Side-chain replacements in an antibody Fv designed against thioredoxin

The target was thioredoxin: MRIEILGTGCAKCQSLEHVVRETVSNLGLDAEIVKVNDINDIIEYGAVMTPALVVNGEVKSSGRVPPKEEMEQLLSDQK

The starting design was: VH: QVQLQESGPGLVKPSQTLSLTCSFSGFSLTTNKNGVGWIRQPSGKGLEWLAYIDGSDSGIYNPSLKSRLTISKDTSKNQVSLKITSVTAADTAVYFCARFNPTGFDYWGQGTLVTVSS VL: DIQMTQSTSSLSASVGDRVTITCRASQRINSEVAWYQQKPGKAVKLLIYYASYLASGVPSRFSGSGSGTDYTLTISSLQQEDFATYFCQQQMDGEITFGQGTKLEIK

The two are predicted to dock like this:
């Protein structure tokens, strides 16, 4: 599983990273977590707003930090 | 070619619900790659962001207005709608829809005037 | 939430002048600032994104700069078509706020 965290280092960006890393650990997932902070790279992923969560090439959230329960669902069923 | 066009009622009575539609072409909301937002401008005043929506089922709202706003989409028709409840004279403005992405609002409609008057 | 303040509501200038318009954020932002041009009867145009990147099709006489709380839009040699209202906008942390606008008028 590949996870990209798109953001410029803002407060919500840091919160998103924390929730992702905690959820991956709690669920025992085998995931590569990558931070993307260059604005031109972020545009290429096609997310509407940062922070954004990308899982296996698919944007799962944009402009928000999913609550822990939603994050568990997003990472478990690969929506 | 990206284009957006607003449509609205022109005139709405106080306490009623204002409904606006943005029809667009040249892009799609079938994924989270593009967003559409609503911005308003009262006469002689600045711009105020209201909401945006993307390919997901939920919108993001201006916190100061969130309780009165509902944004929705019809992806098959390339339309985004905004509802504003309990309108007053303070809601009189030109309403714009615009495409949104990390660069900002890169394409705008021409705007539609909505007047709230009894 | 983050307020964007354009302290100057209008500026007078002549063709050929160098014009600077400023915008201040109520807290530090990570350069997630865009600048827009608005003219009556015309669609609003994006000029600058991420504080300093020129949007497609925008003349090179427009530039943006700034960091932290202070951001500027500069027109290096004002042209007749540049008389308009200019807005800054921030979008950090998924929230969007606009400055109040600066109207650029013929002196």
């Amino acid at each position: 599983m590949r996870i990209e965290i798109l953001g410029t280092g803002c407060a919500k960006c840091q919160s998103l990273e924390h929730v992702v890393r905690e959820t991956v650990s709690n669920l025992g997932l085998d995931a590569e977590i990558v931070k993307v902070n260059d604005i031109n790279d972020i545009i290429e992923y096609g997310a509407v707003m940062t922070p954004a969560l990308v899982v296996n090439g698919e944007v799962k959230s944009s402009g928000r930090v999913p609550p822990k329960e939603e994050m568990e669902q997003l990472l478990s069923d690969q929506k | 070619q990206v284009q957006l066009q607003e449509s609205g009622p022109g005139l709405v009575k106080p306490s009623q619900t204002l409904s606006l539609t943005c029809s667009f072409s040249g892009f799609s909301l079938t994924t989270n790659k593009n967003g559409v937002g609503w911005i308003r401008q009262p006469s002689g005043k600045g711009l105020e962001w209201l909401a945006y929506i993307d390919g997901s089922d939920s919108g993001i709202y201006n916190p100061s207005l969130k309780s009165r706003l509902t944004i929705s989409k019809d992806t098959s028709k390339n339309q985004v709608s905004l509802k504003i409840t309990s309108v007053t004279a303070a809601d009189t403005a030109v309403y714009f829809c615009a495409r949104f992405n990390p660069t900002g609002f890169d394409y705008w409609g021409q705007g539609t005037l909505v007047t709230v008057s009894s | 939430d983050i307020q964007m303040t354009q302290s100057t509501s209008s500026l007078s200038a002549s063709v050929g002048d160098r014009v600077t318009i400023t915008c201040r954020a109520s807290q530090r932002i990570n350069s997630e600032v865009a600048w827009y041009q608005q003219k009556p009867g015309k669609a609003v145009k994006l000029l600058i994104y991420y504080a300093s990147y020129l949007a497609s099709g925008v003349p090179s006489r427009f530039s943006g700069s700034g960091s932290g709380t202070d951001y500027t839009l500069t027109i290096s040699s004002l042209q007749q078509e540049d008389f308009a209202t200019y807005f800054c906008q921030q979008q950090m942390d998924g929230e969007i706020t606009f400055g109040q606008g600066t109207k650029l008028e013929i002196k």

All structures and effects described here were computed, and none was measured experimentally.

The first variant carried L:I96->L (H: and L: mark the binder's heavy and light chains, target residues have no prefix, and each chain is numbered sequentially). The isoleucine lay against M49. The replacement was computed to be neutral and was not kept. Leucine also met M49, suggesting that either aliphatic shape served. New contacts elsewhere, including a salt bridge from L:E95 to K12, brought no net benefit.

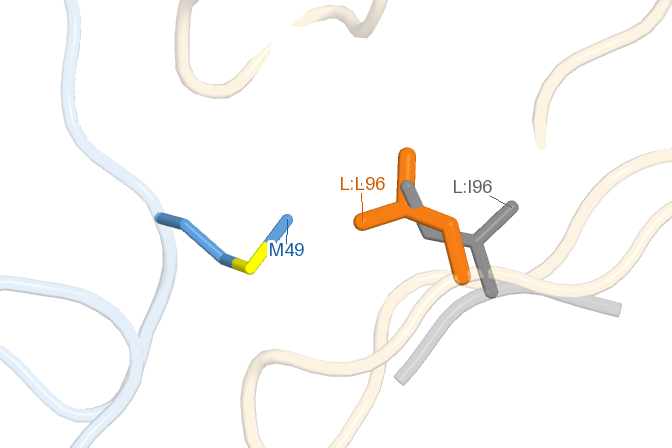
L:I96->L beside M49, with the old side chain gray, the new one orange and the target blue. Each close-up shows one of several predicted models, with close polar atoms joined by dashes; the description keeps to bonds found in a majority of the models.

H:D54->S shortened an aspartate that rested on V48. No appreciable change was predicted, and the aspartate stayed. Serine still reached V48, so this contact apparently did not need a charge.

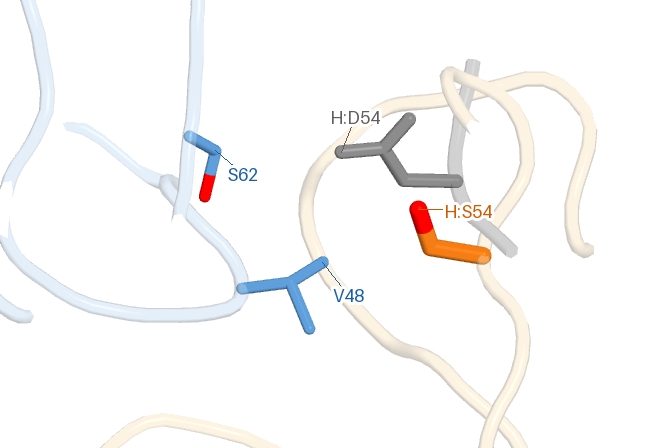
H:D54->S near V48 and S62.

H:P102->A replaced a CDR-H3 proline that touched A47 and V48. The result was a large predicted gain, and this variant became the working design. Alanine sat against G46, while H:Y52 gained a hydrogen bond to the S62 backbone and H:I60 reached G63 and R64. Removing the rigid ring may have let the heavy chain settle more closely against these target residues.

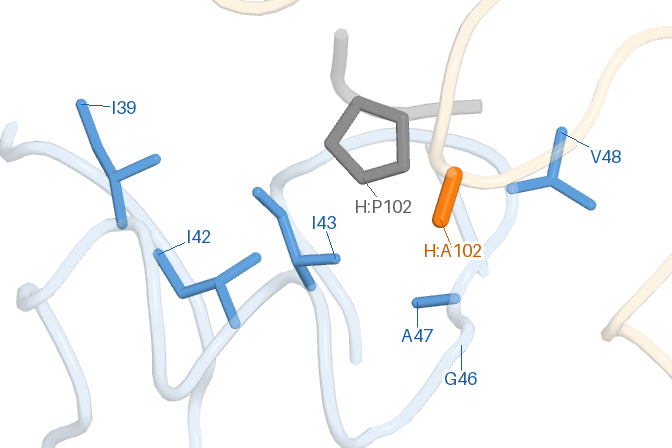
H:P102->A with I43, G46, A47 and V48.

L:Y53->T exchanged a CDR-L2 tyrosine that was hydrogen-bonded to N40. It was computed to be unfavorable and was dropped. Threonine, probably too short to span the gap, made no lasting target contact. The bond from H:Y52 to S62 and the contact of H:A102 with G46 also disappeared.

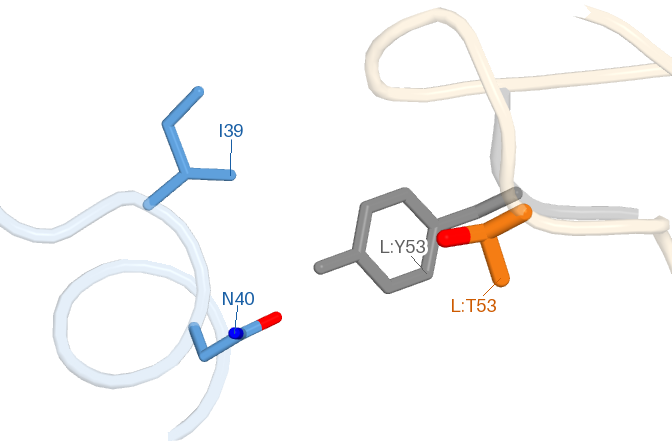
L:Y53->T near I39 and N40.

One variant combined H:Y52->W, L:E32->S and L:D93->Y. H:Y52 had touched V48 and M49 and bonded to the S62 backbone, and L:E32 had hydrogen-bonded to T8 and T50. L:D93 had lain along C10, A11 and K12, bonding to the K12 backbone. A large predicted loss ruled the combination out. The binder could no longer be placed reliably on the target. Lost hydrogen bonds and added bulk were plausible causes, but no single replacement could be blamed.

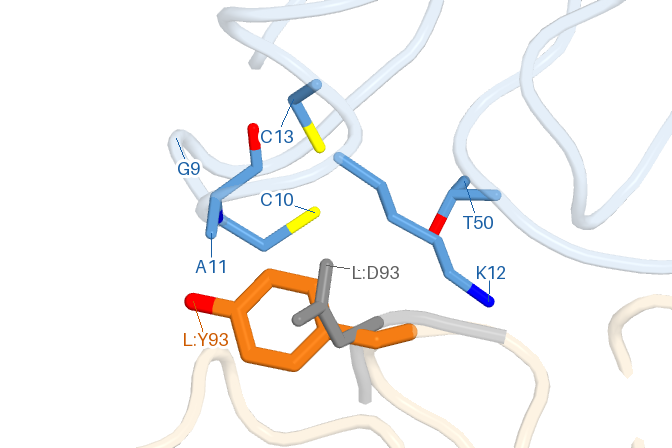
L:D93->Y, overlaid on the earlier design's pose, near C10, A11, K12 and T50.

Another combination joined H:Y52->M and L:D93->W, at two of those same sites, with H:A102->F, where alanine touched G46. It was computed to be strongly unfavorable and was discarded. Again, no dependable arrangement of the complex emerged. Large rings may have crowded places that suited small residues, although the individual effects were not separable.

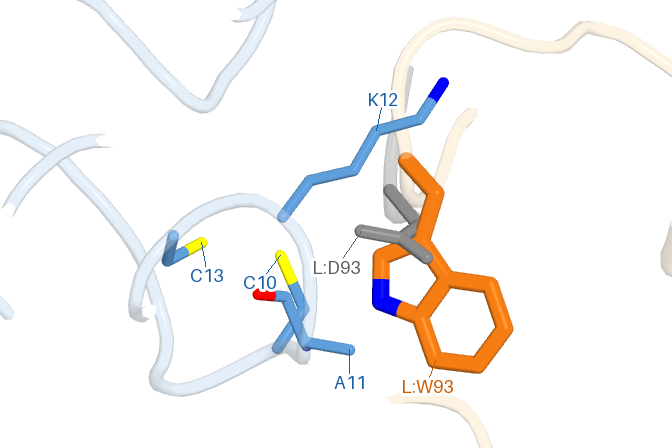
L:D93->W beside C10, A11, K12 and C13.

H:N32->Y altered a CDR-H1 asparagine that touched V59 and hydrogen-bonded to the backbone of V59 and K60. A predicted loss left the working design unchanged. Tyrosine contacted V59 and S62 and formed a main-chain bond with V48, but H:Y52 lost V48 and S62, and H:S58 lost R64. In this setting, the new contacts apparently did not repay those given up.

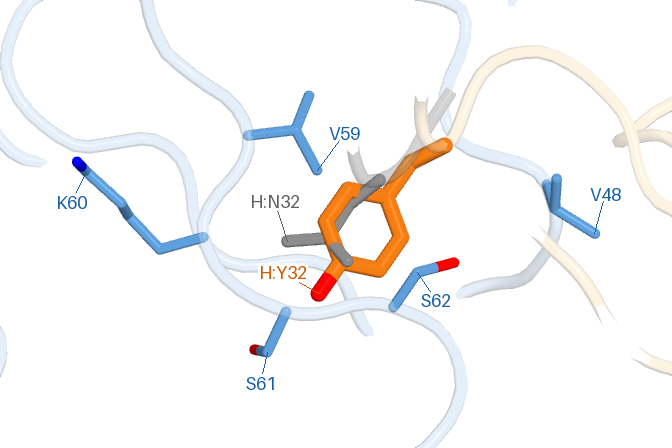
H:N32->Y with V48, V59, K60 and S62.

H:N34->W enlarged a residue that only grazed V48. The replacement was computed to be unfavorable and was not adopted. Tryptophan engaged V48 no better. H:D54 and H:A102 gained contacts with V48, and L:Q91 with M49, but H:N32 lost its hold on V59 and K60, which may have outweighed them.

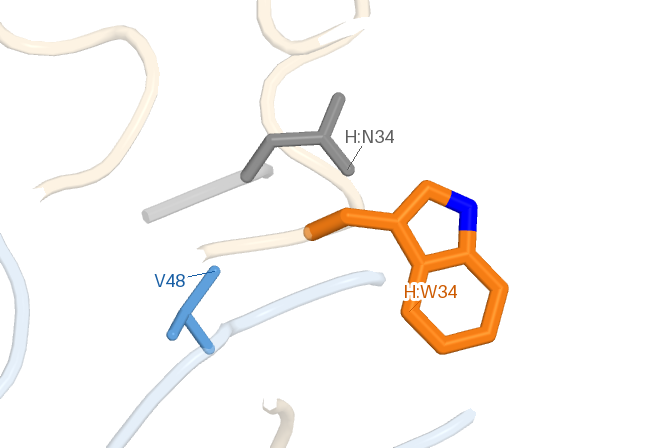
H:N34->W near V48.

L:M92->Y changed a CDR-L3 methionine lying against C10. It brought a predicted gain and entered the working design. Tyrosine had the same partner, so the contacts alone did not explain the result. Its flat, less flexible ring may have covered the cysteine better.

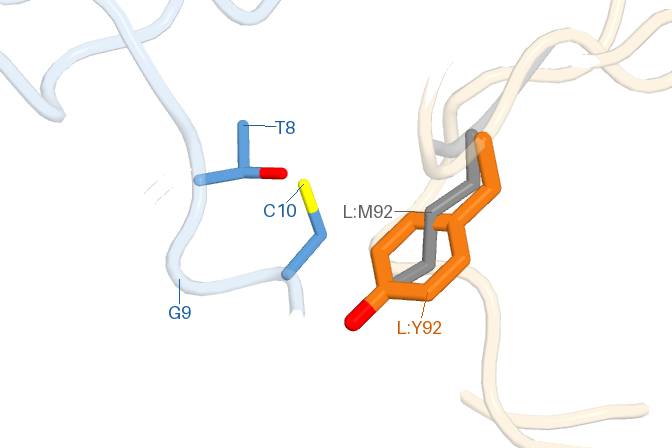
L:M92->Y beside T8, G9 and C10.

H:F100->L replaced a CDR-H3 ring in contact with both V48 and M49. This was computed to be favorable and was carried forward. Leucine kept only V48, while L:Q91 came into contact with M49. The smaller hydrophobic side chain possibly allowed M49 to fit more closely against the light chain.

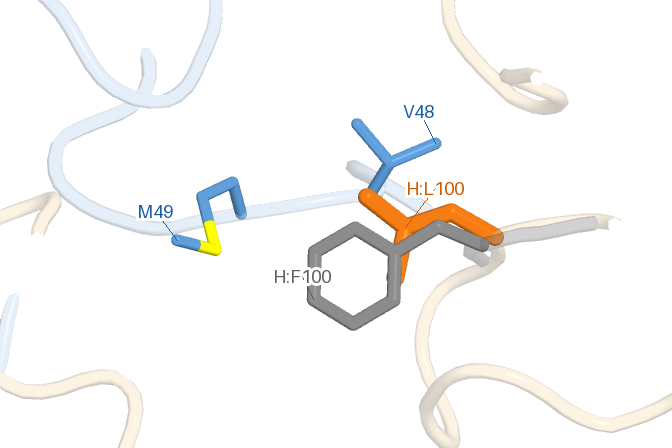
H:F100->L with V48 and M49.

H:N101->W, L:Y92->Q and L:G94->N were introduced together. The tyrosine had covered C10, whereas H:N101 had only brushed A47 and V48, and L:G94 had marginal contact with K12, M49, T50 and G63. The predicted loss was large, and the variant was set aside. L:N94 hydrogen-bonded to K12 and the G63 backbone and touched M49, and L:Q92 still met C10. H:W101 hardly reached V48, and L:Y53 lost its bond to N40. The added contacts may have been outweighed by the missing ring over C10 or by poorly accommodated bulk, but neither cause was isolated.

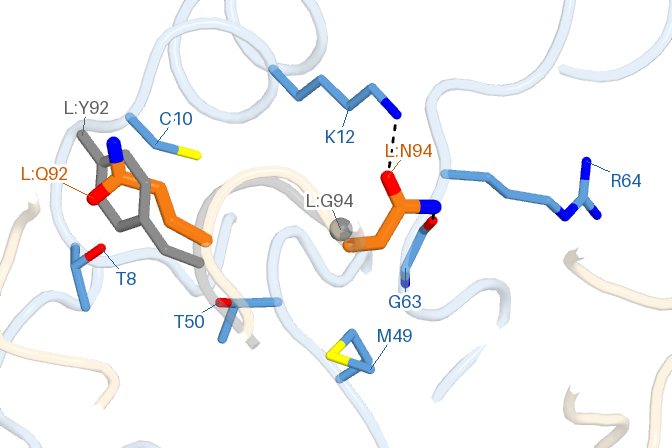
L:G94->N and L:Y92->Q with C10, K12, M49 and G63.

L:S31->F enlarged a CDR-L1 serine at the fringe of I39. The computed effect was negligible, so serine was retained. Phenylalanine made fuller contact with I39, but L:N30 no longer rested against T8, and the two changes may have cancelled.

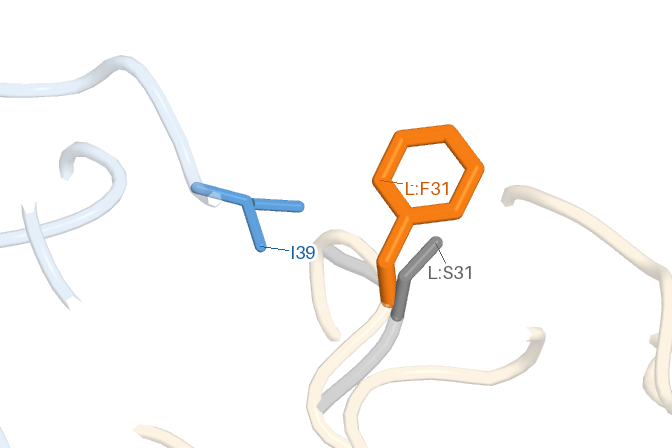
L:S31->F near I39.

L:I96->R replaced the isoleucine adjoining M49. It was computed to be highly unfavorable and was not kept. Arginine still touched M49, but L:Q91 lost that residue, H:A102 lost G46, and L:D93 lost a bond to the A11 backbone. Since leucine had been tolerated, a long, charged side chain probably suited this nonpolar spot poorly.

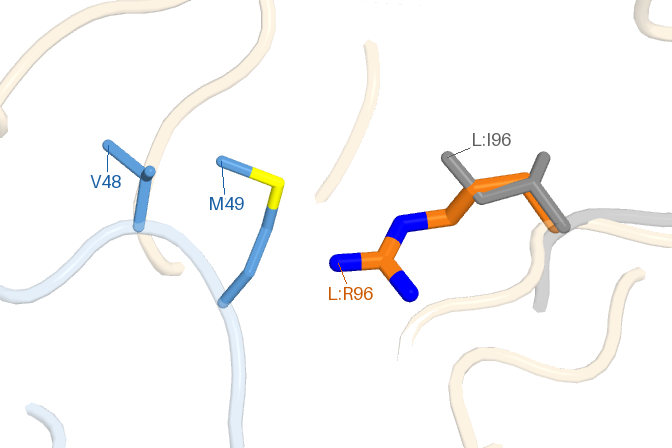
L:I96->R with V48 and M49.

H:N101->M changed the asparagine that skimmed A47 and V48. The outcome was a predicted loss, and asparagine remained. Methionine made only faint contact with V48, and the neighboring H:A102 parted from G46. As may have happened with tryptophan, a larger nonpolar residue seemed to disturb the loop without finding a surface to cover.

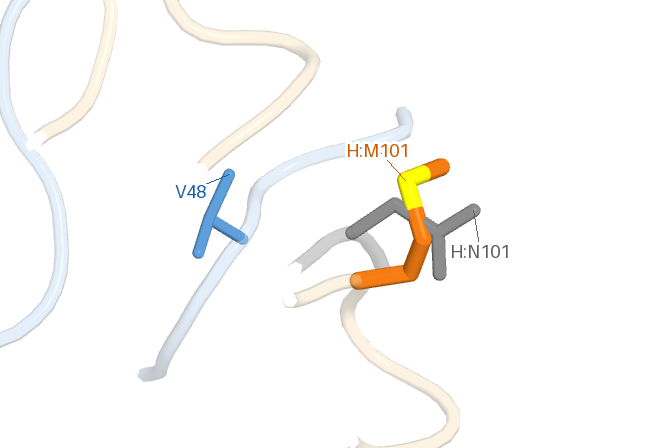
H:N101->M near V48.

L:Y92->E put an acid in place of the ring over C10. A large loss was predicted, and the working design kept its tyrosine. Glutamate still contacted C10 and L:G94 gained a main-chain bond with T50, but H:A102 lost G46. Methionine and tyrosine both offered nonpolar surface here, whereas a carboxylate was probably costly to shield from water.

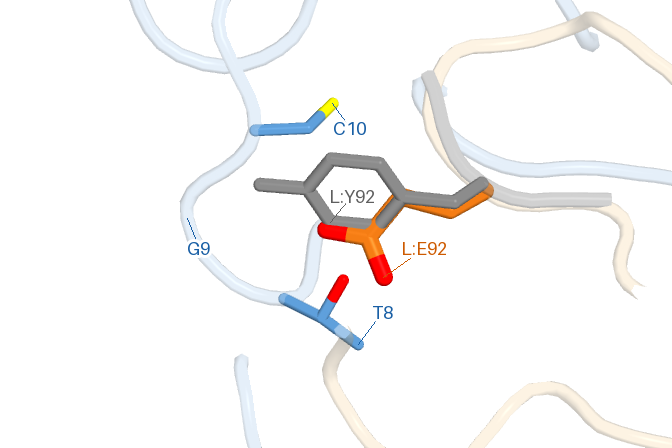
L:Y92->E beside T8, G9 and C10.

A heavy-chain variant combined H:N32->Y, H:K33->R and H:S56->L. The asparagine had bonded to the backbone of V59 and K60, the lysine had lightly touched Y45, G46 and V48, and the serine had just reached R64. The set was computed to be favorable and became the working design. H:Y32 hydrogen-bonded to the Y45 backbone and lay against G46 and V59, H:R33 met G46, and H:L56 met S61. In addition, H:D54 gained V48 and H:A102 gained I43. H:N32->Y alone had been unfavorable in an earlier design, so its fit probably depended on its surroundings, and the gain could not be assigned to any one replacement.

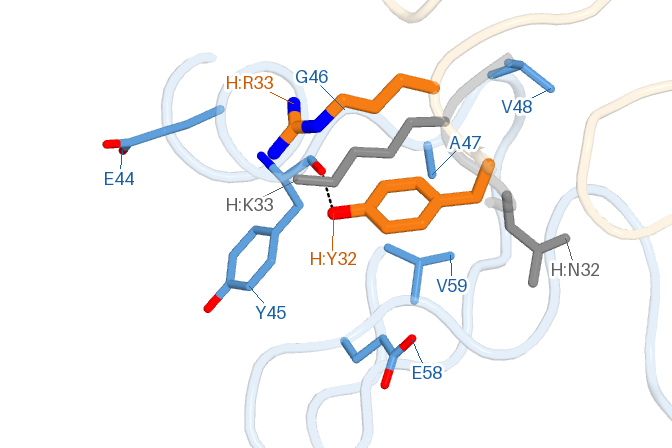
H:N32->Y and H:K33->R with Y45, G46, V48 and V59.

That variant was the best overall, with a confidently modelled interface and a large predicted gain over the start. It carried H:N32->Y, H:K33->R, H:S56->L, H:F100->L, H:P102->A and L:M92->Y.

Its sequence was: VH: QVQLQESGPGLVKPSQTLSLTCSFSGFSLTTYRNGVGWIRQPSGKGLEWLAYIDGLDSGIYNPSLKSRLTISKDTSKNQVSLKITSVTAADTAVYFCARLNATGFDYWGQGTLVTVSS VL: DIQMTQSTSSLSASVGDRVTITCRASQRINSEVAWYQQKPGKAVKLLIYYASYLASGVPSRFSGSGSGTDYTLTISSLQQEDFATYFCQQQYDGEITFGQGTKLEIK

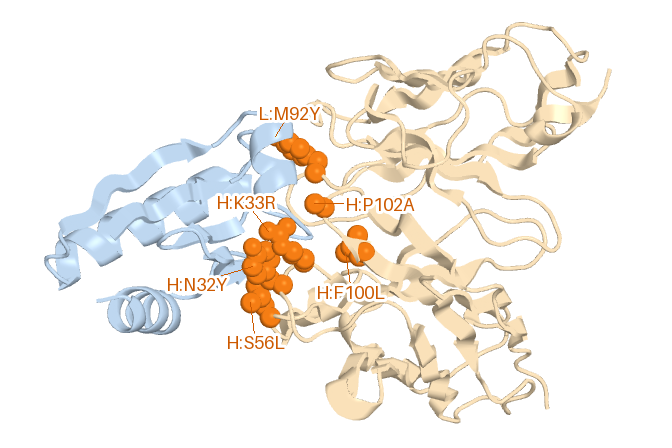
The whole final complex, with thioredoxin pale blue, the binder pale orange and side chains that differ from the start as orange spheres.

Overall, the predictions favored compact nonpolar side chains against the target's I43, G46, V48 and M49: alanine at H:102, leucine at H:100, and isoleucine or leucine at L:96. They preferred tyrosine at L:92 to cover C10 and at L:53 to reach N40. H:Y32, H:R33 and H:L56 were favored as a set, spanning Y45, G46, V59 and S61. The best design also retained H:Y52 against M49 and the hydrogen bonds of L:E32 to T8 and T50 and of L:D93 to the A11 and K12 backbone, although these three were replaced only in combinations.

The predictions argued against arginine beside M49, glutamate over C10, shortening L:Y53 to threonine, larger nonpolar residues at H:34 or H:101, and combinations that put large rings at L:93 together with H:52 or H:102. Extra contacts did not by themselves improve predicted binding, which appeared to depend more on side chains fitting without displacing their neighbors.